The target is a DUF7718 domain-containing protein from Nitrospirota; the sequence used here may be just one domain of it. Its binding site lies mostly on beta strands, where aromatic and aliphatic side chains sit among glutamates and lysines.

Target: MDKEYFLELEEGTIAYIYFKTENGDVVEFVVKLLLMLEGKWHEIMRYDSGHDCPHKDILNINGDVIRKIWYDFLDNGQALTMAITDMKENFEFYKERYQKWLKGN

Starting nanobody: QVKLQESGGGLVQPGESLTLSCAVSVRTSGLLVLGWYRQAPGKQREMVASILPDGSTTYLDSVKGRFTVSRDNTKNTVKLQMNSLKPEDTAIYYCNALAVNRYGTREYWGQGTQVTVSS

Predicted starting complex, target first:
């Protein structure tokens, strides 16, 4: 079973969510934080289940992954829940950090 | 590959209306954000209007109440109804799409259509 949806966290800030379940287990997920800045959409952060280990990617203004955080102690279901919660609770911090990088501060 | 083609631009008088249309080469139901941008001579491109799959819209402050964006997923089109046009609305208007899936995030642009509002 596949599910794909978005959450508008505020105007110009969207969480994209995808996950696949098999026999009640999450076997694949992708969660993205998307931000509209200066007339352009930026993917600023992504959680995913690739490489057989949940991880979080932090992206710069050029779309390059500048930091990876591995969650080898979580299964995919735990990591998906953490990712969605992180987006809902912390998007303002991630937005402010990214805007600071865009301005060179 | 997503292709966007704008139509409906032209020369109008202040206070008149225009409807811009954008034909999209793929099913628009699979696109996350559809919208319109504009660029006036000597200025940076700015977002004018955007629309999400649930119908939520966002507008540039200076066009709120005058412009309406809509999407028709059966015809794979995005429209911008522009009412009460002013000389400062003169610009090239671009259709834009944000495609997001588990494999990637890609932004696509049309070639633009000229809107000129004169006295």
């Amino acid at each position: 079973m596949d599910k794909e949806y978005f959450l508008e966290l505020e105007e110009g800030t969207i969480a994209y969510i995808y996950f696949k379940t098999e026999n009640g287990d999450v076997v694949e997920f992708v969660v993205k934080l998307l931000l509209m800045l200066e007339g352009k959409w930026h993917e600023i952060m992504r959680y995913d289940s690739g490489h057989d280990c949940p991880h979080k990617d932090i992206l710069n203004i050029n779309g390059d992954v500048i930091r990876k955080i591995w969650y080898d102690f979580l299964d995919n279901g735990q990591a998906l829940t953490m990712a969605i919660t992180d987006m809902k609770e912390n998007f303002e911090f991630y937005k402010e950090r990214y805007q600071k990088w865009l301005k060179g501060n | 590959q997503v292709k966007l083609q704008e139509s409906g631009g032209g020369l109008v008088q202040p206070g008149e209306s225009l409807t811009l249309s954008c034909a999209v080469s793929v099913r628009t139901s699979g696109l996350l954000v559809l919208g319109w941008y504009r660029q006036a001579p000597g200025k940076q491109r700015e977002m004018v209007a955007s629309i999400l799959p649930d119908g939520s819209t966002t507008y540039l402050d200076s066009v709120k109440g005058r412009f309406t964006v809509s999407r028709d997923n059966t015809k794979n089109t995005v429209k911008l109804q522009m009412n009460s046009l002013k000389p400062e609305d003169t610009a090239i208007y671009y259709c834009n799409a944000l495609a997001v899936n588990r494999y990637g995030t890609r932004e696509y642009w049309g070639q633009g259509t000229q809107v000129t509002v004169s006295s």

All structures and outcomes here are computed, so statements about binding are predictions rather than measurements. Numbering runs sequentially along each chain, without an antibody scheme. Each design changes the binder in the baseline, the best design so far, which begins as the starting nanobody.

What does S56L/N101Q/Y103D do? In CDR2, S56 grazes target E8. In CDR3, the N101 backbone hydrogen-bonds to target K32, which Y103 only brushes.

Prediction: Affinity falls sharply. L56 packs on E8 and Q101 keeps the backbone bond, but D103 has no steady contact. Binder L32 leaves target F6 and binder V33 leaves target W41, so disturbed CDR1 packing may be responsible.

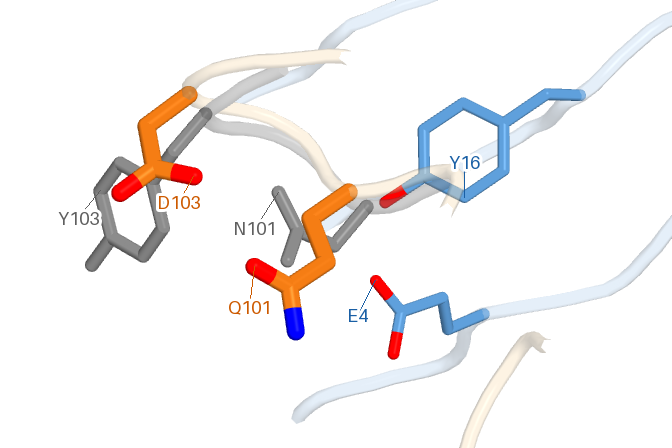
N101Q and Y103D near target E4 and Y16, with old side chains gray, new ones orange and target residues blue. Throughout, dashed lines are the polar contacts of just the one model drawn; the text goes by what most predictions agree on, which may be fewer bonds.

How does L98G/Y103F compare? Both are in CDR3, where L98 packs on target W41 and Y103 grazes target K32.

Prediction: It scores far below the baseline. F103 still grazes K32, but glycine has no side chain to cover W41. Binder G104 and T105 also lose their hydrogen bonds to K32, suggesting a loosened loop.

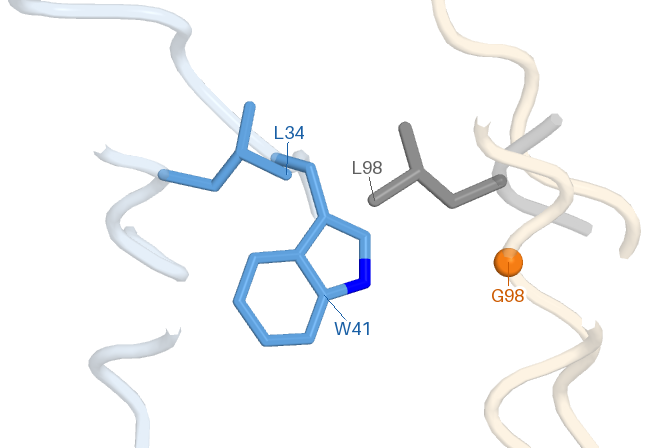
L98G with target L34 and W41.

What follows from V100N/N101L/Y103W? In CDR3, V100 packs on target Y16 and L34, N101 bonds to target K32 through its backbone, and Y103 brushes that lysine.

Prediction: This is a much poorer predicted binder. L101 keeps the bond and adds packing on target F6 and Y16, while N100 and W103 barely reach K32. A polar amide probably suits valine's hydrophobic patch badly.

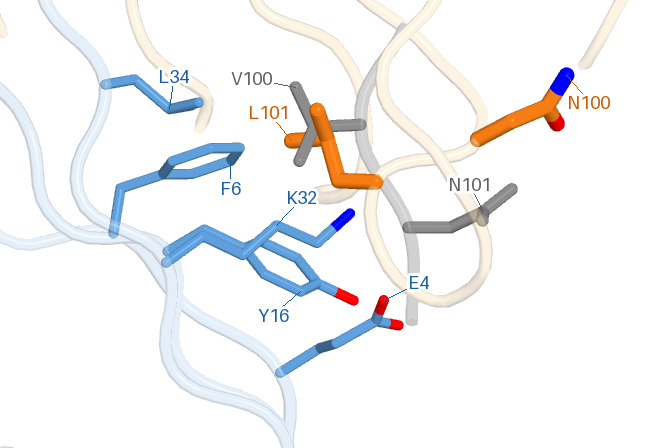
N101L and V100N with target E4, F6, Y16, K32 and L34.

How does L52F/N101G/G104D fare? L52 in CDR2 packs on target F6, E8 and I14; the backbones of N101 and G104 bond to target K32.

Prediction: Affinity falls. Both backbone bonds survive, but F52 loses E8, and binder L32 and V33 lose their packing. The ring may fit less well than leucine, though no change is tested alone.

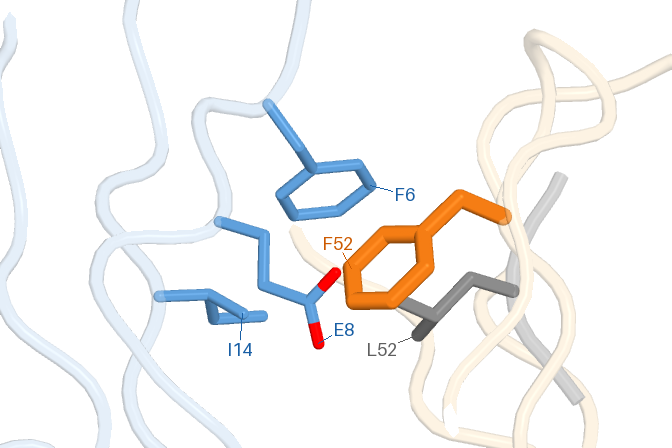
L52F with target F6, E8 and I14.

What happens with L32F/V100F? L32 in CDR1 rests on target F6, and V100 on target Y16 and L34.

Prediction: The pair is predicted to weaken binding greatly. The model cannot place the binder reliably, so the new contacts are unknown. The rings may be too bulky for these spots.

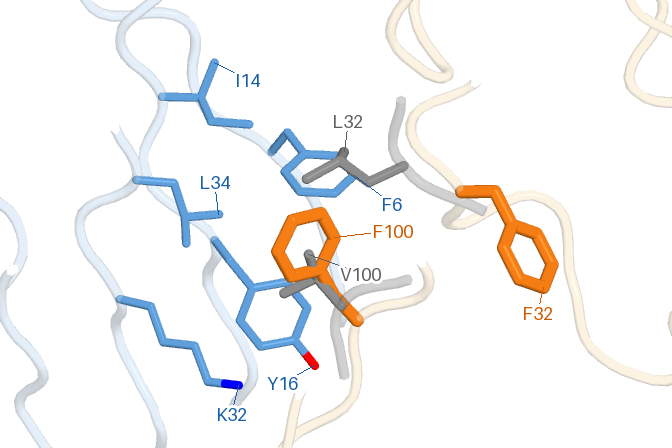
V100F and L32F with target F6, I14, Y16, K32 and L34.

Where does L52N/T58Y/L98M rank? L52 meets target F6, E8 and I14, T58 in CDR2 meets target E11, and L98 meets target W41.

Prediction: It scores far below the baseline. Y58 extends across target E11, G12 and M36, and M98 retains W41, but N52 only skims I14 and W41. Losing leucine's nonpolar packing is a plausible cause, alongside lost CDR3 bonds to target K32.

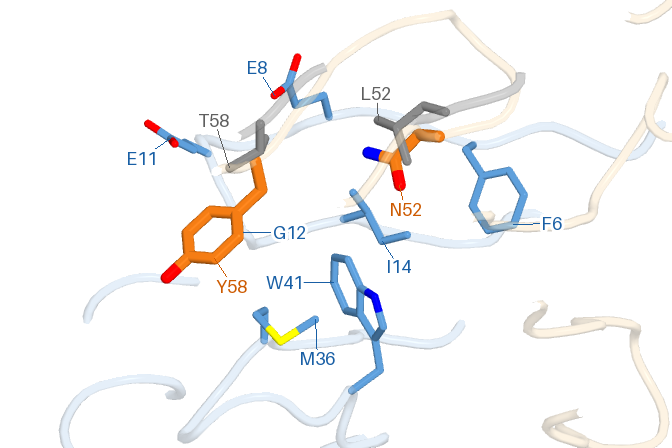
T58Y and L52N with target F6, E8, E11, G12, I14, M36 and W41.

What is the effect of L32K/S56P/V100T? L32 packs on target F6, S56 grazes target E8, and V100 covers target Y16 and L34.

Prediction: Affinity drops steeply. The binder shifts, and neither K32 nor P56 of the binder holds a contact. T100 packs on target F6 and Y16 and bonds to target K32, but leaves L34. Added polarity at 32 and 100 probably unsettles the hydrophobic contact.

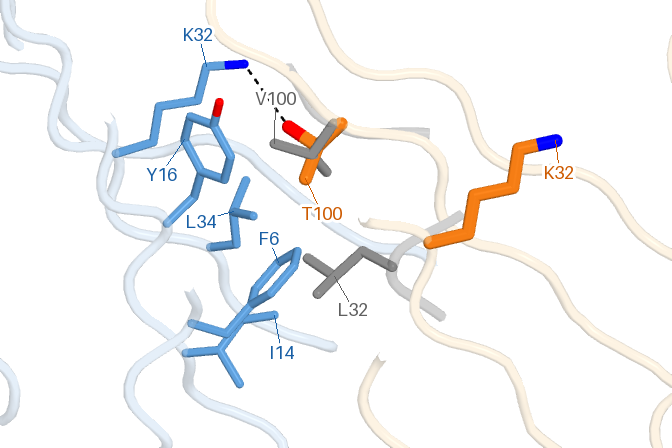
V100T and L32K with target F6, I14, Y16, K32 and L34.

What comes of T58H/R102P? T58 packs on target E11. R102 in CDR3 packs on target Y18 and V30, forms a salt bridge with target E28, and bonds through its backbone to target Y16.

Prediction: Affinity rises, and this becomes the baseline. H58 keeps E11 and adds packing and a hydrogen bond to target E8. P102 retains Y18 and V30 while giving up the salt bridge and backbone bond; binder Y103 now hydrogen-bonds to E28. Histidine's polar ring may suit the acidic patch, and proline may stiffen the loop, but their contributions cannot be separated.

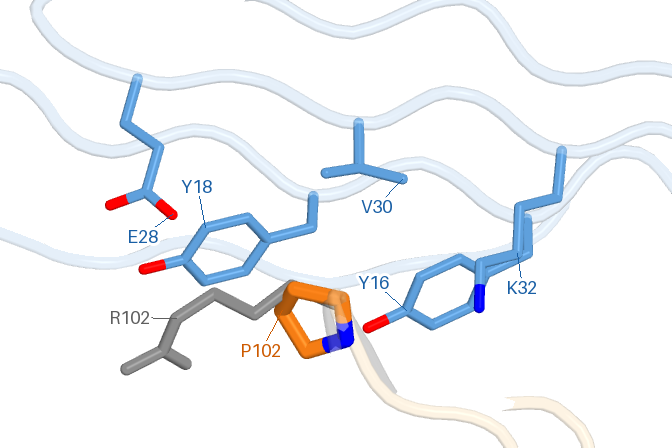
R102P with target Y16, Y18, E28, V30 and K32.

How does L98K/V100A/Y103N compare? L98 packs on target W41, V100 packs on target Y16 and L34, and Y103 bonds to target E28.

Prediction: It is a far poorer predicted binder. In a different pose, K98 forms a salt bridge with target E4, K98 and A100 meet target F6, and N103 has no steady partner. The original pose probably depends on the hydrophobic packing that was removed.

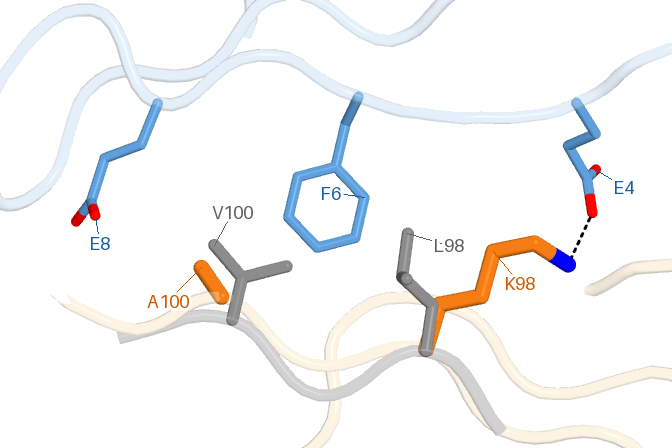
V100A and L98K with target E4, F6 and E8, the old binder laid onto the new pose.

What does V100W/N101F do? V100 sits against target Y16 and L34, and the N101 backbone bonds to target K32.

Prediction: Affinity falls a long way. F101 keeps the bond and W100 spreads over target F6, Y16, L34 and W41, but the binder shifts and its H58 loses the bond to target E8. The extra bulk seems to displace contacts elsewhere.

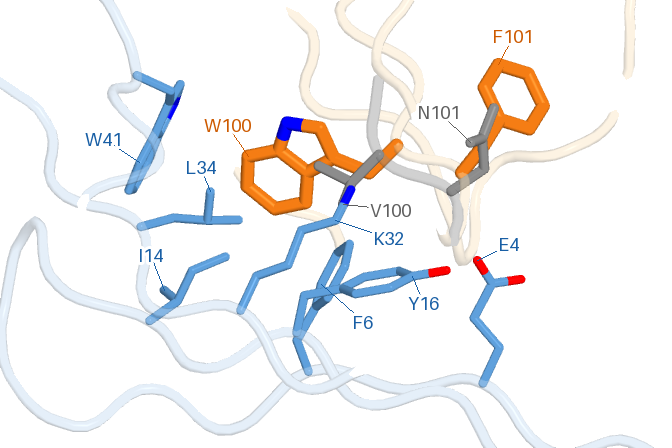
V100W and N101F with target E4, F6, I14, Y16, K32, L34 and W41.

How does P53K/N101T/G104S fare? P53 in CDR2 packs on target F6, while N101 and G104 make backbone bonds to target K32.

Prediction: The changes are predicted to strengthen binding and are carried into a new baseline. K53 keeps F6 and adds a salt bridge to target E4; T101 and S104 preserve the backbone bonds. The charge pair is the likeliest explanation, although it is not isolated.

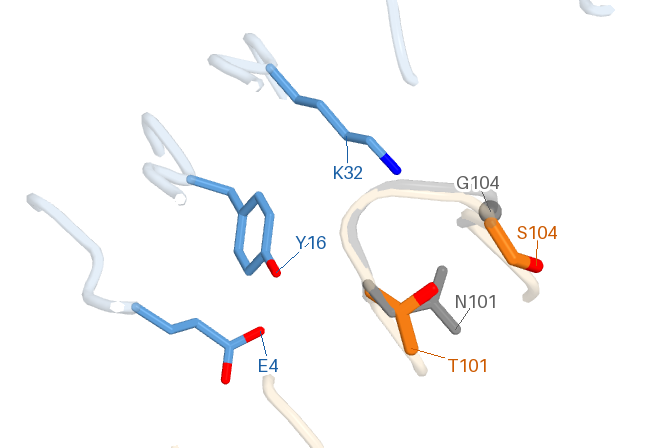
N101T and G104S with target E4, Y16 and K32.

What follows from D54N/Y103R? D54 in CDR2 packs on target F6, and Y103 bonds to target E28.

Prediction: It scores about level, so the baseline stays. N54 keeps F6, R103 makes a salt bridge with E28, and binder S56 bonds to target E8. Trading one polar link to E28 for another apparently gains little.

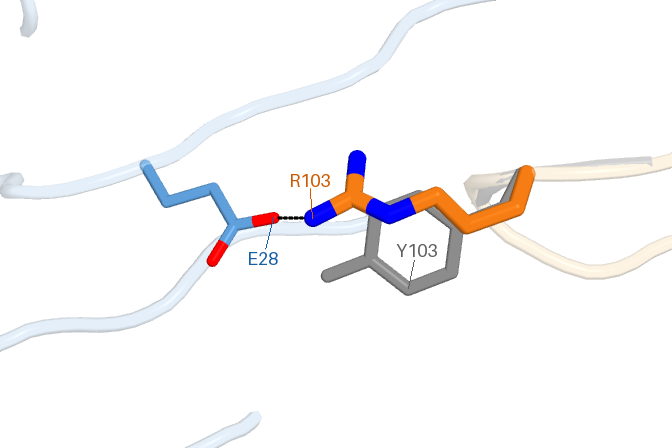
Y103R with target E28.

Where does L32V/H58M/Y103V rank? In this baseline L32 packs on target F6 and I14, H58 contacts target E8 and E11, and Y103 bonds to target E28.

Prediction: It scores far below the baseline. V32 loses steady contact, M58 keeps only E11, and V103 merely brushes target K32. Valine may be too short at 32, and methionine cannot replace histidine's hydrogen bond.

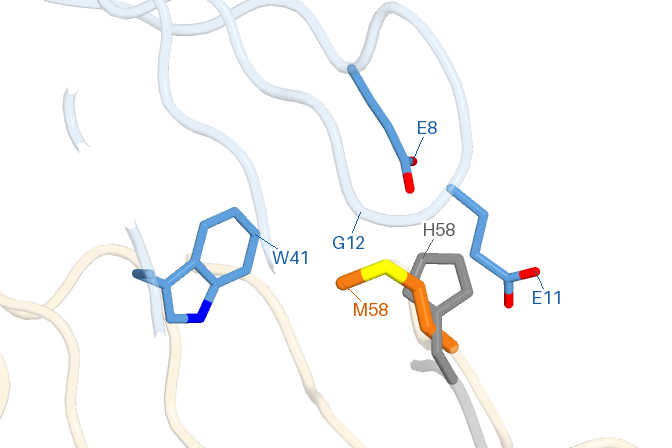
H58M with target E8, E11, G12 and W41.

What happens with L34A/D54N/Y103R? Binder L34 in CDR1 has no steady target contact, D54 meets target F6, and Y103 bonds to target E28.

Prediction: Affinity is essentially unchanged, and the baseline stands. A34 also makes no contact and N54 keeps F6, while binder V100 loses target L34. R103 now only grazes target K32, suggesting that its salt bridge to E28 is dispensable.

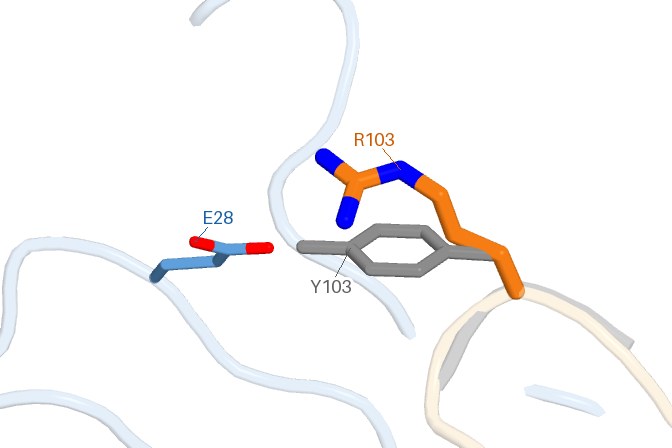
Y103R with target E28.

What is the effect of L32I/L98M? L32 packs on target F6 and I14, and L98 on target W41.

Prediction: The pair is predicted to weaken binding. I32 keeps F6 but trades I14 for target Y16, M98 touches target L34 as well as W41, and binder K53 loses its salt bridge to target E4. Both replacements are hydrophobic, so shape probably matters too.

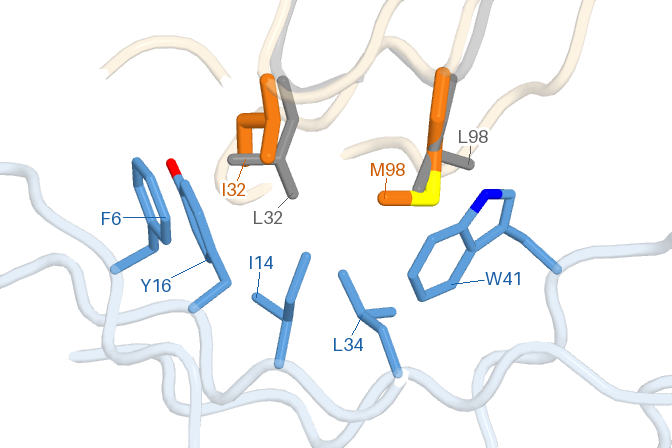
L32I and L98M with target F6, I14, Y16, L34 and W41.

How does L32R/V100I/P102I compare? L32 meets target F6 and I14, V100 meets target Y16 and L34, and P102 meets target Y18 and V30.

Prediction: Affinity falls sharply. No dependable arrangement of the complex emerges, so contacts cannot explain the loss. A charge in the hydrophobic spot at 32 is one suspect.

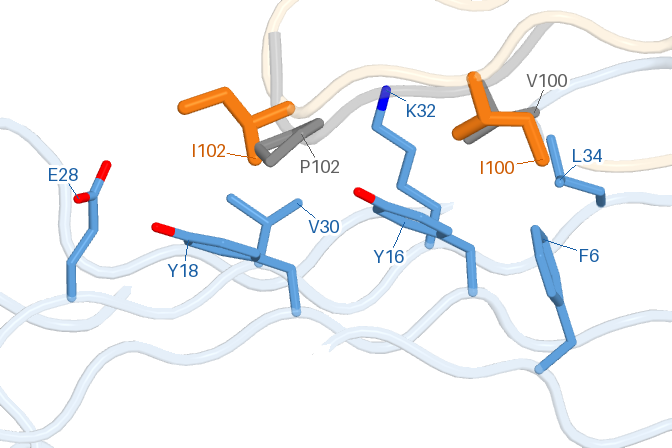
V100I and P102I with target F6, Y16, Y18, E28, V30, K32 and L34.

What does P102S/Y103E do? P102 packs on target Y18 and V30, and Y103 bonds to target E28.

Prediction: Affinity holds about steady, leaving the baseline in place. S102 keeps the packing and restores the backbone bond to target Y16, while E103 only skims target K32. Neither proline nor the link to E28 appears essential.

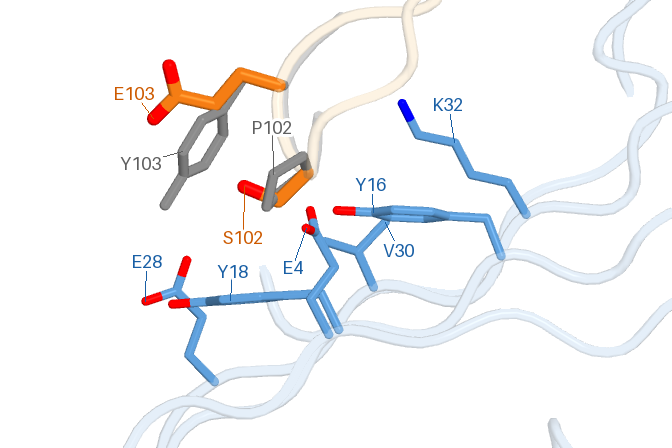
P102S and Y103E with target E4, Y16, Y18, E28, V30 and K32.

What comes of L32S/L98V/Y103S? L32 covers target F6 and I14, L98 covers target W41, and Y103 bonds to target E28.

Prediction: This is a much poorer predicted binder. S32 keeps only F6, V98 still meets W41, and S103 barely reaches target K32. Several CDR2 contacts vanish, and binder D61 comes near the like-charged target E11. The shorter side chains probably let the binder settle less favorably.

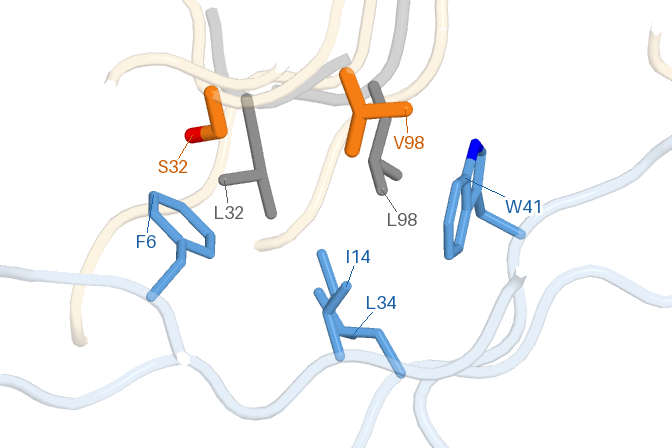
L32S and L98V with target F6, I14, L34 and W41.

The best design overall carries P53K/T58H/N101T/R102P/G104S. It is a far better predicted binder than the starting nanobody, and its interface is modelled with confidence.

Final nanobody: QVKLQESGGGLVQPGESLTLSCAVSVRTSGLLVLGWYRQAPGKQREMVASILKDGSTHYLDSVKGRFTVSRDNTKNTVKLQMNSLKPEDTAIYYCNALAVTPYSTREYWGQGTQVTVSS

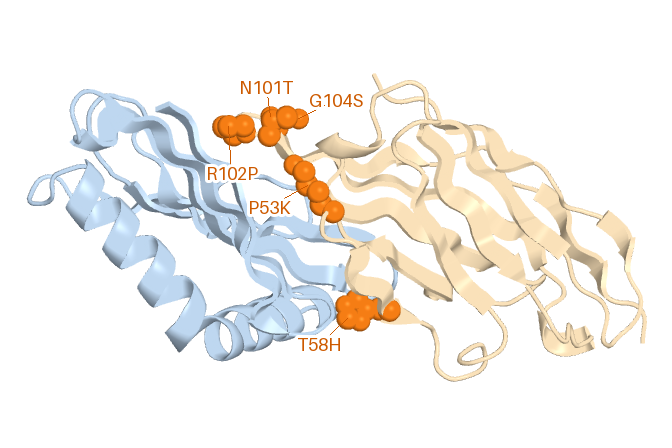
The whole final complex, with the target pale blue, the binder pale orange and side chains that differ from the start as orange spheres.

The predictions favor a closely fitted aliphatic center: binder L32 and L52 on target F6 and I14, L98 on target W41, and V100 on target Y16 and L34. Every design that changes one of these scores lower, though always with other changes present. Binder V33 and framework Y37 extend the packing to target W41, M36 and G39.

Around that center, the predictions favor partners for the target's glutamates: lysine at binder 53 for E4 and histidine at 58 for E8. In CDR3, threonine at 101 and serine at 104 preserve the backbone bonds to target K32, while binder T105 bonds to target K32 and E43 and binder E107 meets target K40 and W41. Proline or serine serves at 102 against target Y18 and V30, and 54 and 103 tolerate some polar replacements. What the predictions discourage is adding charge, polarity or aromatic bulk to the center, or shortening its side chains, even when doing so creates new contacts.